Scientist: This site mixes greasy side chains with acidic and basic ones, so a binder has to cover nonpolar surface without stranding charges away from water. The target is a RelE/ParE family toxin from a type II toxin-antitoxin system of Alphaproteobacteria.

Its sequence: MKVLSCSLKATEDVGAIWDYSADRWGPDQAERYTAAIRDVCRALANGQKRGRPSTVRPGYMKCTSGSHIIWLRDTGDALEVVRVLHSAQDTERNLHD

The starting 90-residue minibinder: MSERERHVARLKEMVREYIRKAREAAKRVRENRETIYRLIDRLERKLEKTDDPNRIVEMNFMAMSLFKRLKAGRKITPAYIDEFRRRVLQ

The predicted pose of the binder on its target:
Amino acid sequence: MKVLSCSLKATEDVGAIWDYSADRWGPDQAERYTAAIRDVCRALANGQKRGRPSTVRPGYMKCTSGSHIIWLRDTGDALEVVRVLHSAQDTERNLHD
Amino acid sequence: MSERERHVARLKEMVREYIRKAREAAKRVRENRETIYRLIDRLERKLEKTDDPNRIVEMNFMAMSLFKRLKAGRKITPAYIDEFRRRVLQ
């Protein structure tokens, strides 16, 4: 089991997803959707779920939750959620920066 | 200070900001306002006692969710209060 951590940018990403979802479908749906993202992150840290390695960025992994891709970095002792981006975006290019 | 300690400190700062925002938003609540203040106070006390990053991230989303519901003028139901209290005590 790895220690789960979350970058400041990833935390902001989930906040924006919450805002968008709440505006569109209400706060209860926003909570359910973002809770699902958190559950995937916990499952990845517990070893109950495995991400797919990135072919472009060594040490980076990705996992899907709903319409979003959770991007993670394995730092050896920790699994860090780096970004949570909509799957329709070019997410590997957005990670470049 | 270690990189882990700096990370924990930054995460705690994010939670404290949502706690501050939630307290400000709670001033406009007419029903259950005192109970909501007590939940926020319990969350804040728990935050100061933990250095577990997984727990702190969960506390961040708890504080964020509460703030955003309050800001949107959404009712804070007894069921929401009970679940929030349970998560704080974990």

Colleague: All structures and binding outcomes here are computed, not measured. Each mutant alters the incumbent, the best binder so far.

Scientist: Does p.Met14Leu weaken binding?

Colleague: No, predicted binding is about unchanged, and the starting design stays. Met14, in the binder's first helix, rests against target Leu8 and Thr11. Leucine only grazes them, which suggests that this packing contributes little.

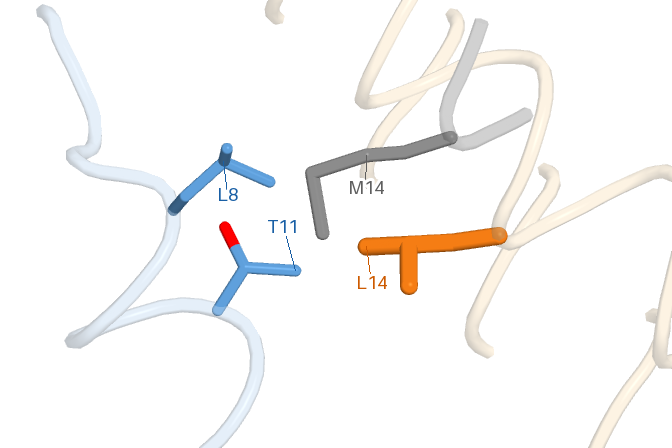
The p.Met14Leu site beside target Leu8 and Thr11, with the old side chain gray, the new one orange and target residues blue. Only one of the repeated predictions is pictured each time, with dashes for its possible hydrogen bonds; a bond that most other predictions lack is treated as absent in the text.

Scientist: Is p.Glu3Arg + p.Asn60Leu bad news for binding?

Colleague: No, the prediction is good news, and this becomes the incumbent. In the first helix, Glu3 has no steady partner, whereas arginine forms a salt bridge with target Asp77. In the third, leucine settles against target Thr11, which Asn60 hardly reaches. Binder Arg10 also gains bonds to target Ser5 and Glu80. Either mutation, or both, could be responsible.

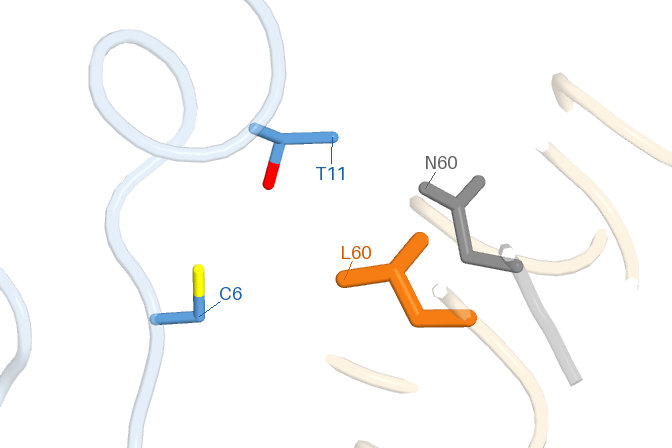
The p.Asn60Leu site with target Cys6 and Thr11.

Scientist: Does p.Ser65Arg make a better or a worse binder?

Colleague: A far worse one, as modelled. Ser65, in the third helix, hydrogen-bonds to target Glu31. Arginine might seem a natural partner for that acid, but no reliable complex emerges. Perhaps there is room only for a small side chain.

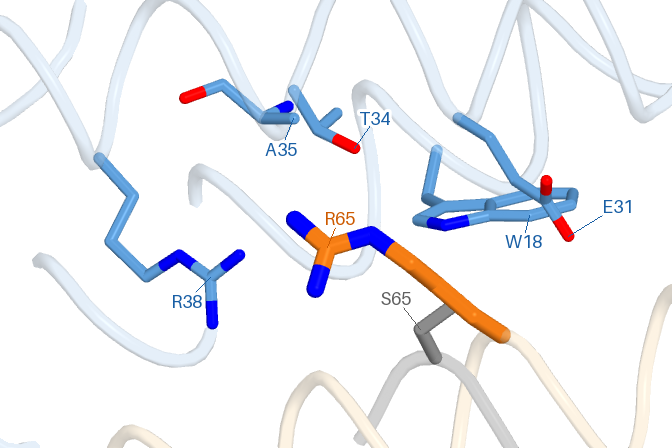
The p.Ser65Arg site with target Trp18, Glu31, Thr34 and Arg38.

Scientist: Is it true that p.Arg3Glu + p.Arg4Glu leaves binding unaffected?

Colleague: No, predicted binding drops. Binder Arg3 gives up its bridge to target Asp77, and Arg4 its faint touch on target Val3; neither glutamate finds a steady partner. Binder Arg10 loses its bonds too. Acids probably suit this acidic neighbourhood poorly, though the two effects cannot be separated.

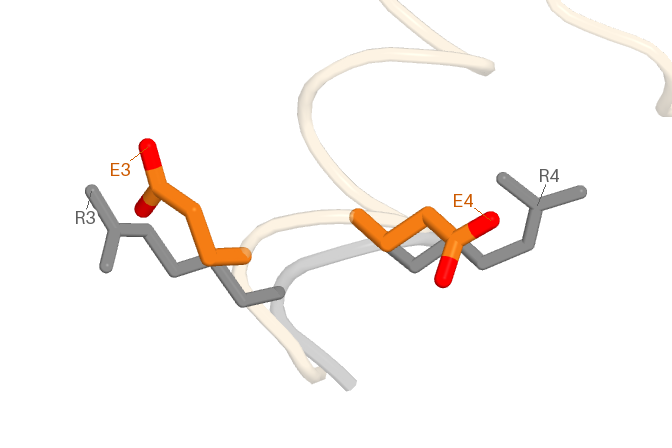
The p.Arg3Glu + p.Arg4Glu sites, with the old binder laid onto the new pose and no target residue near enough to draw.

Scientist: Would you expect p.Met64Phe + p.Lys68Ser to loosen the binder's hold?

Colleague: Yes, the modelled hold loosens drastically. In the incumbent's third helix, Met64 touches target Val14, while Lys68 lies along target Gly15 and Trp18 and pairs with Asp19. The mutant cannot be placed with confidence. A crowding ring, the missing lysine or both could explain that.

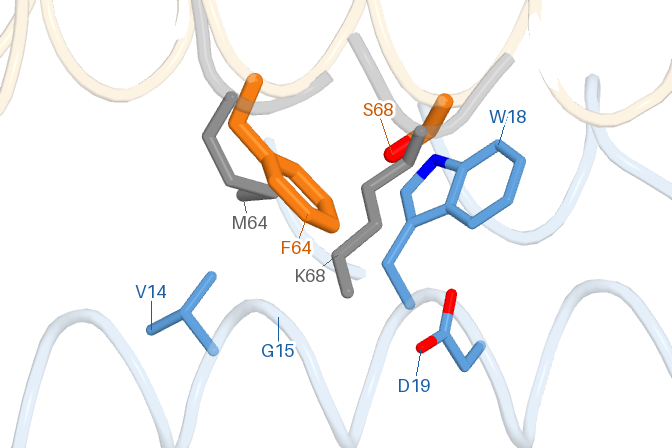
The p.Met64Phe + p.Lys68Ser sites with target Val14, Gly15, Trp18 and Asp19.

Scientist: Should p.Asn54Tyr count as a downgrade from the incumbent?

Colleague: Yes, a predicted downgrade. Asn54, in the third helix, hydrogen-bonds to the backbone of target Leu4. Tyrosine instead leans on target Leu4 and Arg42, and binder Arg10 loses its bonds. The added bulk apparently cannot replace a well-placed amide.

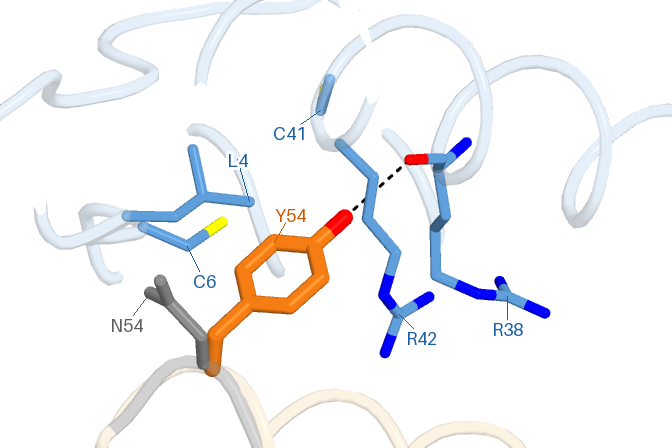
The p.Asn54Tyr site near target Leu4 and Arg42, with the old binder laid onto the new pose.

Scientist: Does p.His7Asp make this a weaker binder?

Colleague: Yes, it is computed to be weaker. His7, in the first helix, touches target Val3 and hydrogen-bonds to Ser5. Aspartate keeps neither contact, and the bridge from binder Arg3 to target Asp77 disappears. A short acid seems ill-suited to covering this strand.

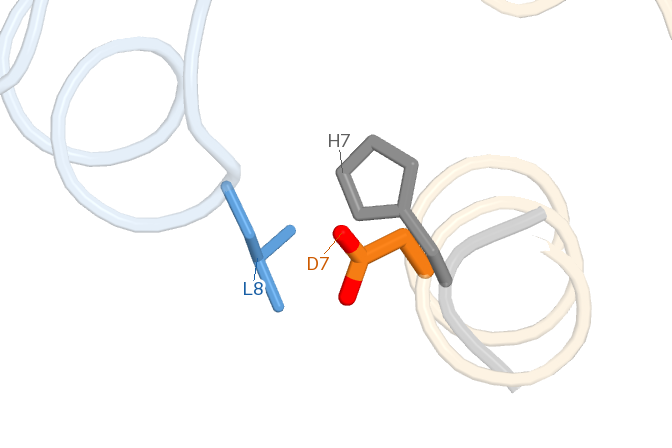
The p.His7Asp site and target Leu8, with the old binder superimposed on the new pose.

Scientist: Is p.Val57Phe bad news for binding?

Colleague: No, it is very good news: predicted binding improves greatly, giving a new incumbent. Val57, in the third helix, reaches only target Leu4. Phenylalanine also meets target Arg38, Cys41 and Val81, and probably fills a largely nonpolar hollow between strands and helix. Binder Leu60 meanwhile shifts from target Thr11 to Cys6.

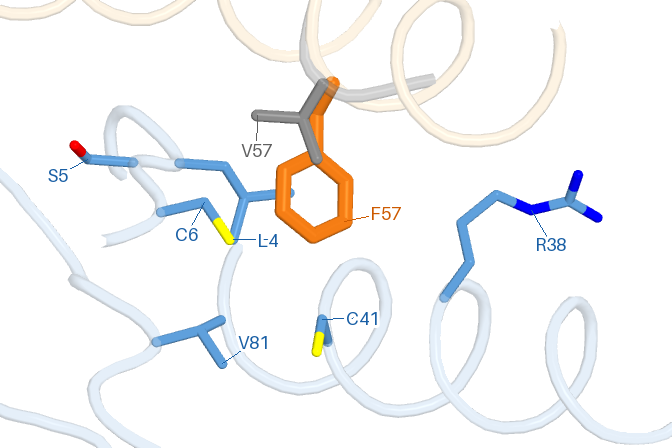
The p.Val57Phe site with target Leu4, Arg38, Cys41 and Val81.

Scientist: Is the binder better or worse with p.Arg69Ala?

Colleague: Worse, by prediction. Arg69, in the third helix, lies against target Trp18 and Pro27, hydrogen-bonds to that proline's backbone, and bridges to target Asp28 and Glu31. Alanine retains only the Trp18 contact, and binder Arg74 loses its bridge to target Asp23. Losing this polar network is the likely cost.

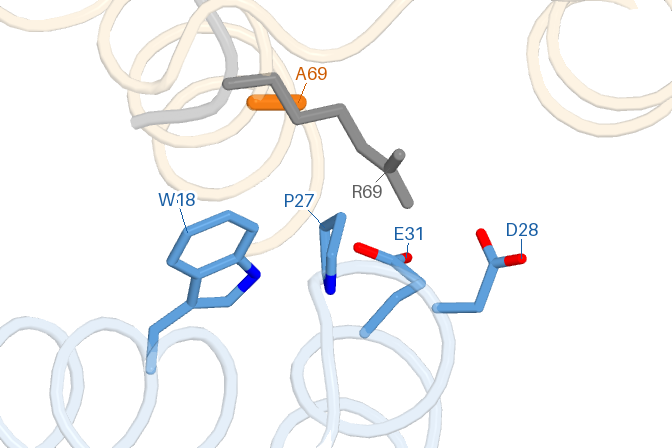
The p.Arg69Ala site with target Trp18, Pro27, Asp28 and Glu31.

Scientist: Would p.Phe61Asp leave binding unaffected?

Colleague: No, computed binding falls sharply, with no trustworthy bound arrangement. Phe61, in the third helix, covers target Val14, Thr34 and Arg38. Aspartate could in principle pair with that arginine, but the spot seems to need a broad nonpolar face, and burying a charge is costly.

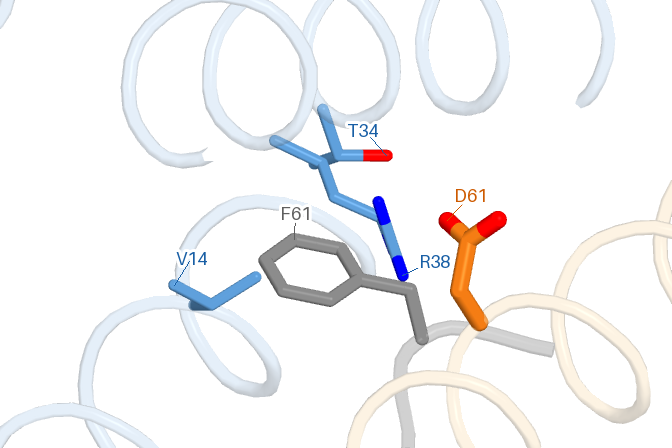
The p.Phe61Asp site with target Val14, Thr34 and Arg38.

Scientist: Would you expect p.Met64Val to loosen the hold?

Colleague: No, the predicted hold tightens, and this mutant takes over as incumbent. Methionine's contact with target Val14 goes, and valine merely brushes target Thr11 and Gly15, so local contacts do not explain the gain. A smaller residue may let others settle: binder Met14 gains target Thr11, binder Phe57 gains target Ser5, and binder Asn54 bonds to the backbone of target Lys2.

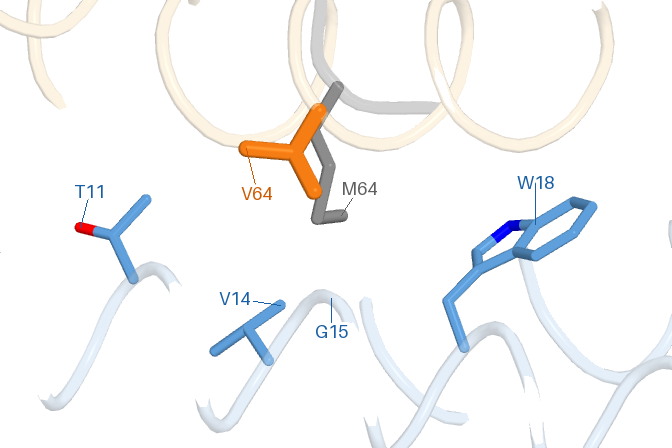
The p.Met64Val site with target Thr11, Val14, Gly15 and Trp18.

Scientist: Is p.Arg87Glu a downgrade?

Colleague: No, a lateral move in the predictions, so it is not kept. Arg87, in the fourth helix, pairs with target Glu31 but sits near the like charge of target Arg38. Glutamate pairs with Arg38 instead, while binder Phe57 loses touch with that residue. The changes appear to cancel.

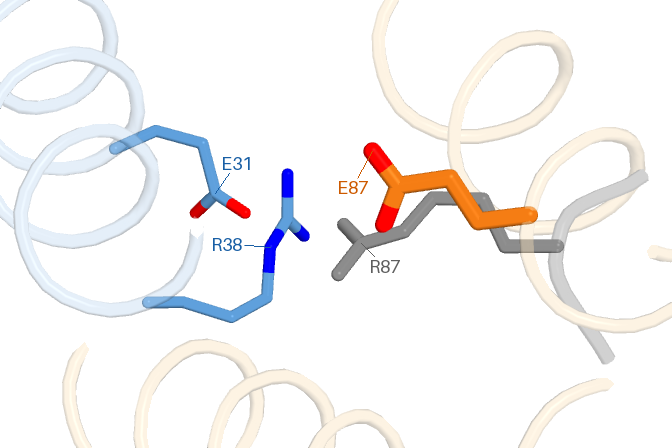
The p.Arg87Glu site with target Glu31 and Arg38.

Scientist: Does p.Phe57Tyr weaken binding?

Colleague: Yes, modelled binding is far weaker, and no dependable pose remains. Binder Phe57 is surrounded by target Leu4, Ser5, Cys6, Arg38, Cys41 and Val81. Tyrosine adds just a hydroxyl, which presumably finds either no room or no hydrogen-bond partner there.

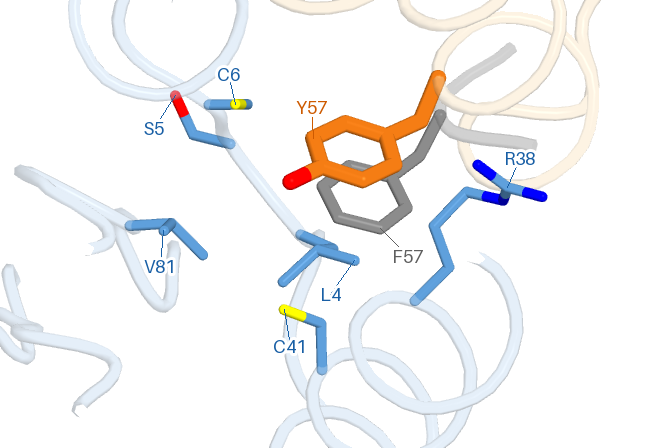
The p.Phe57Tyr site with target Leu4, Cys6, Cys41 and Val81.

Scientist: Is p.Arg69Ile + p.Tyr80Lys bad news?

Colleague: Yes, bad news for predicted binding. Isoleucine keeps only target Trp18 among the arginine's partners. In the fourth helix, Tyr80 skims target Glu31, whereas lysine bridges to target Asp28. That bridge seems not to repay the lost network, although the lysine's own effect is not isolated.

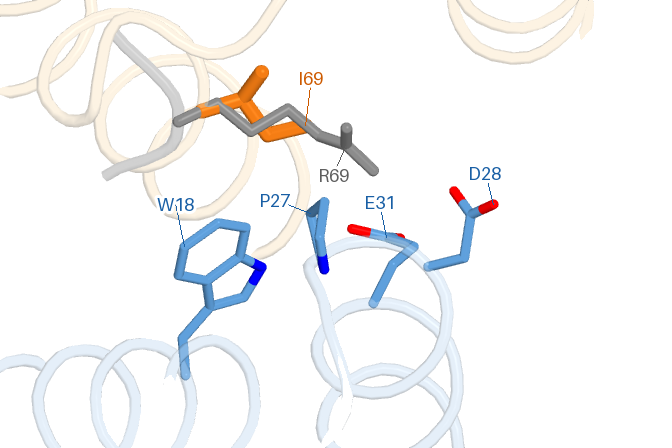
The p.Arg69Ile site with target Trp18, Pro27, Asp28 and Glu31.

Scientist: Does p.Phe57Thr give a better or a worse binder?

Colleague: A far worse one by computation, with no convincing placement on the target. Small, polar threonine probably cannot span the hollow that the ring occupies between target Leu4, Cys41 and Val81. With valine and tyrosine also inferior, both size and nonpolar character seem to matter.

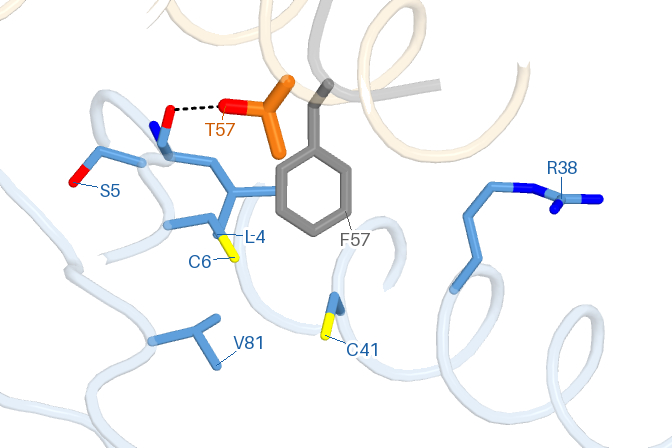
The p.Phe57Thr site with target Leu4, Arg38, Cys41 and Val81.

Scientist: Is it true that p.Leu11Val leaves binding unaffected?

Colleague: Yes, essentially unaffected in the model, and the incumbent stands. Either side chain touches target Ser5 from the first helix. Binder Arg10 gains hydrogen bonds to target Ser5 and Cys6 while binder Asn54 loses those to the target backbone, plausibly an even trade.

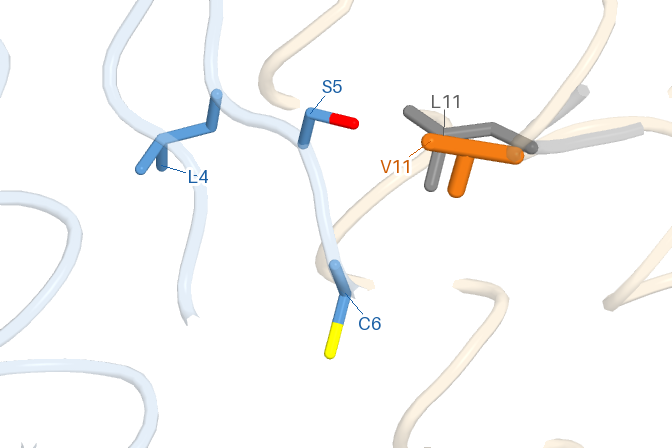
The p.Leu11Val site with target Leu4, Ser5 and Cys6.

Scientist: Would you expect p.Arg69Trp to loosen the hold?

Colleague: Yes, it is predicted to loosen. Tryptophan covers target Trp18, Pro27 and Asp28 but makes neither arginine's salt bridges nor its backbone bond. Binder Ser65 and Arg74 also lose hydrogen bonds. As with alanine and isoleucine, packing alone appears insufficient.

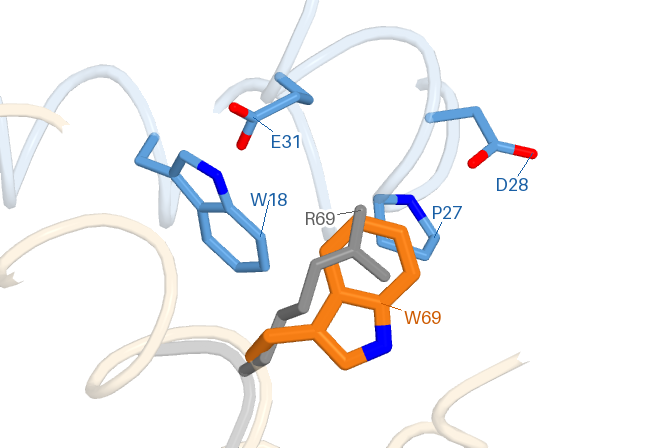
The p.Arg69Trp site with target Trp18, Pro27, Asp28 and Glu31.

Scientist: Which design is best overall?

Colleague: The one carrying p.Glu3Arg + p.Val57Phe + p.Asn60Leu + p.Met64Val. It is predicted to bind far better than the starting design, with a confidently modelled interface.

Its sequence: MSRRERHVARLKEMVREYIRKAREAAKRVRENRETIYRLIDRLERKLEKTDDPNRIFEMLFMAVSLFKRLKAGRKITPAYIDEFRRRVLQ

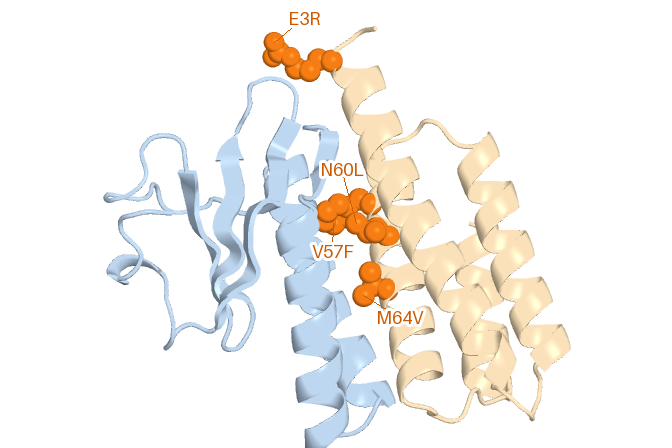
The whole final complex, with the target pale blue, the binder pale orange and side chains that differ from the start as orange spheres.

Scientist: What does this target want from a binder?

Colleague: The predictions favor a nonpolar centre on the binder's third helix: Phe57 among target Leu4, Cys41 and Val81, Phe61 over target Val14, and a compact valine at 64.

Around it, they favor specific polar partners. Binder Asn54 bonds to the target backbone, and small Ser65 to target Glu31. Binder Lys68 and Arg69 lie against target Trp18 while reaching the acids beside it. In the first helix, His7 is worth retaining. Binder Arg3 and Leu60 are supported only as a pair, while positions 11, 14 and 87 tolerate the substitutions tried.

They disfavor acids at binder positions 7 and 61 or at 3 and 4 together, tyrosine at 54, arginine at 65, and phenylalanine at 64 combined with serine at 68. They also argue against trading the charge at 69 for packing and, most strongly at that nonpolar centre, against shrinking the side chain at 57 or giving it a hydroxyl.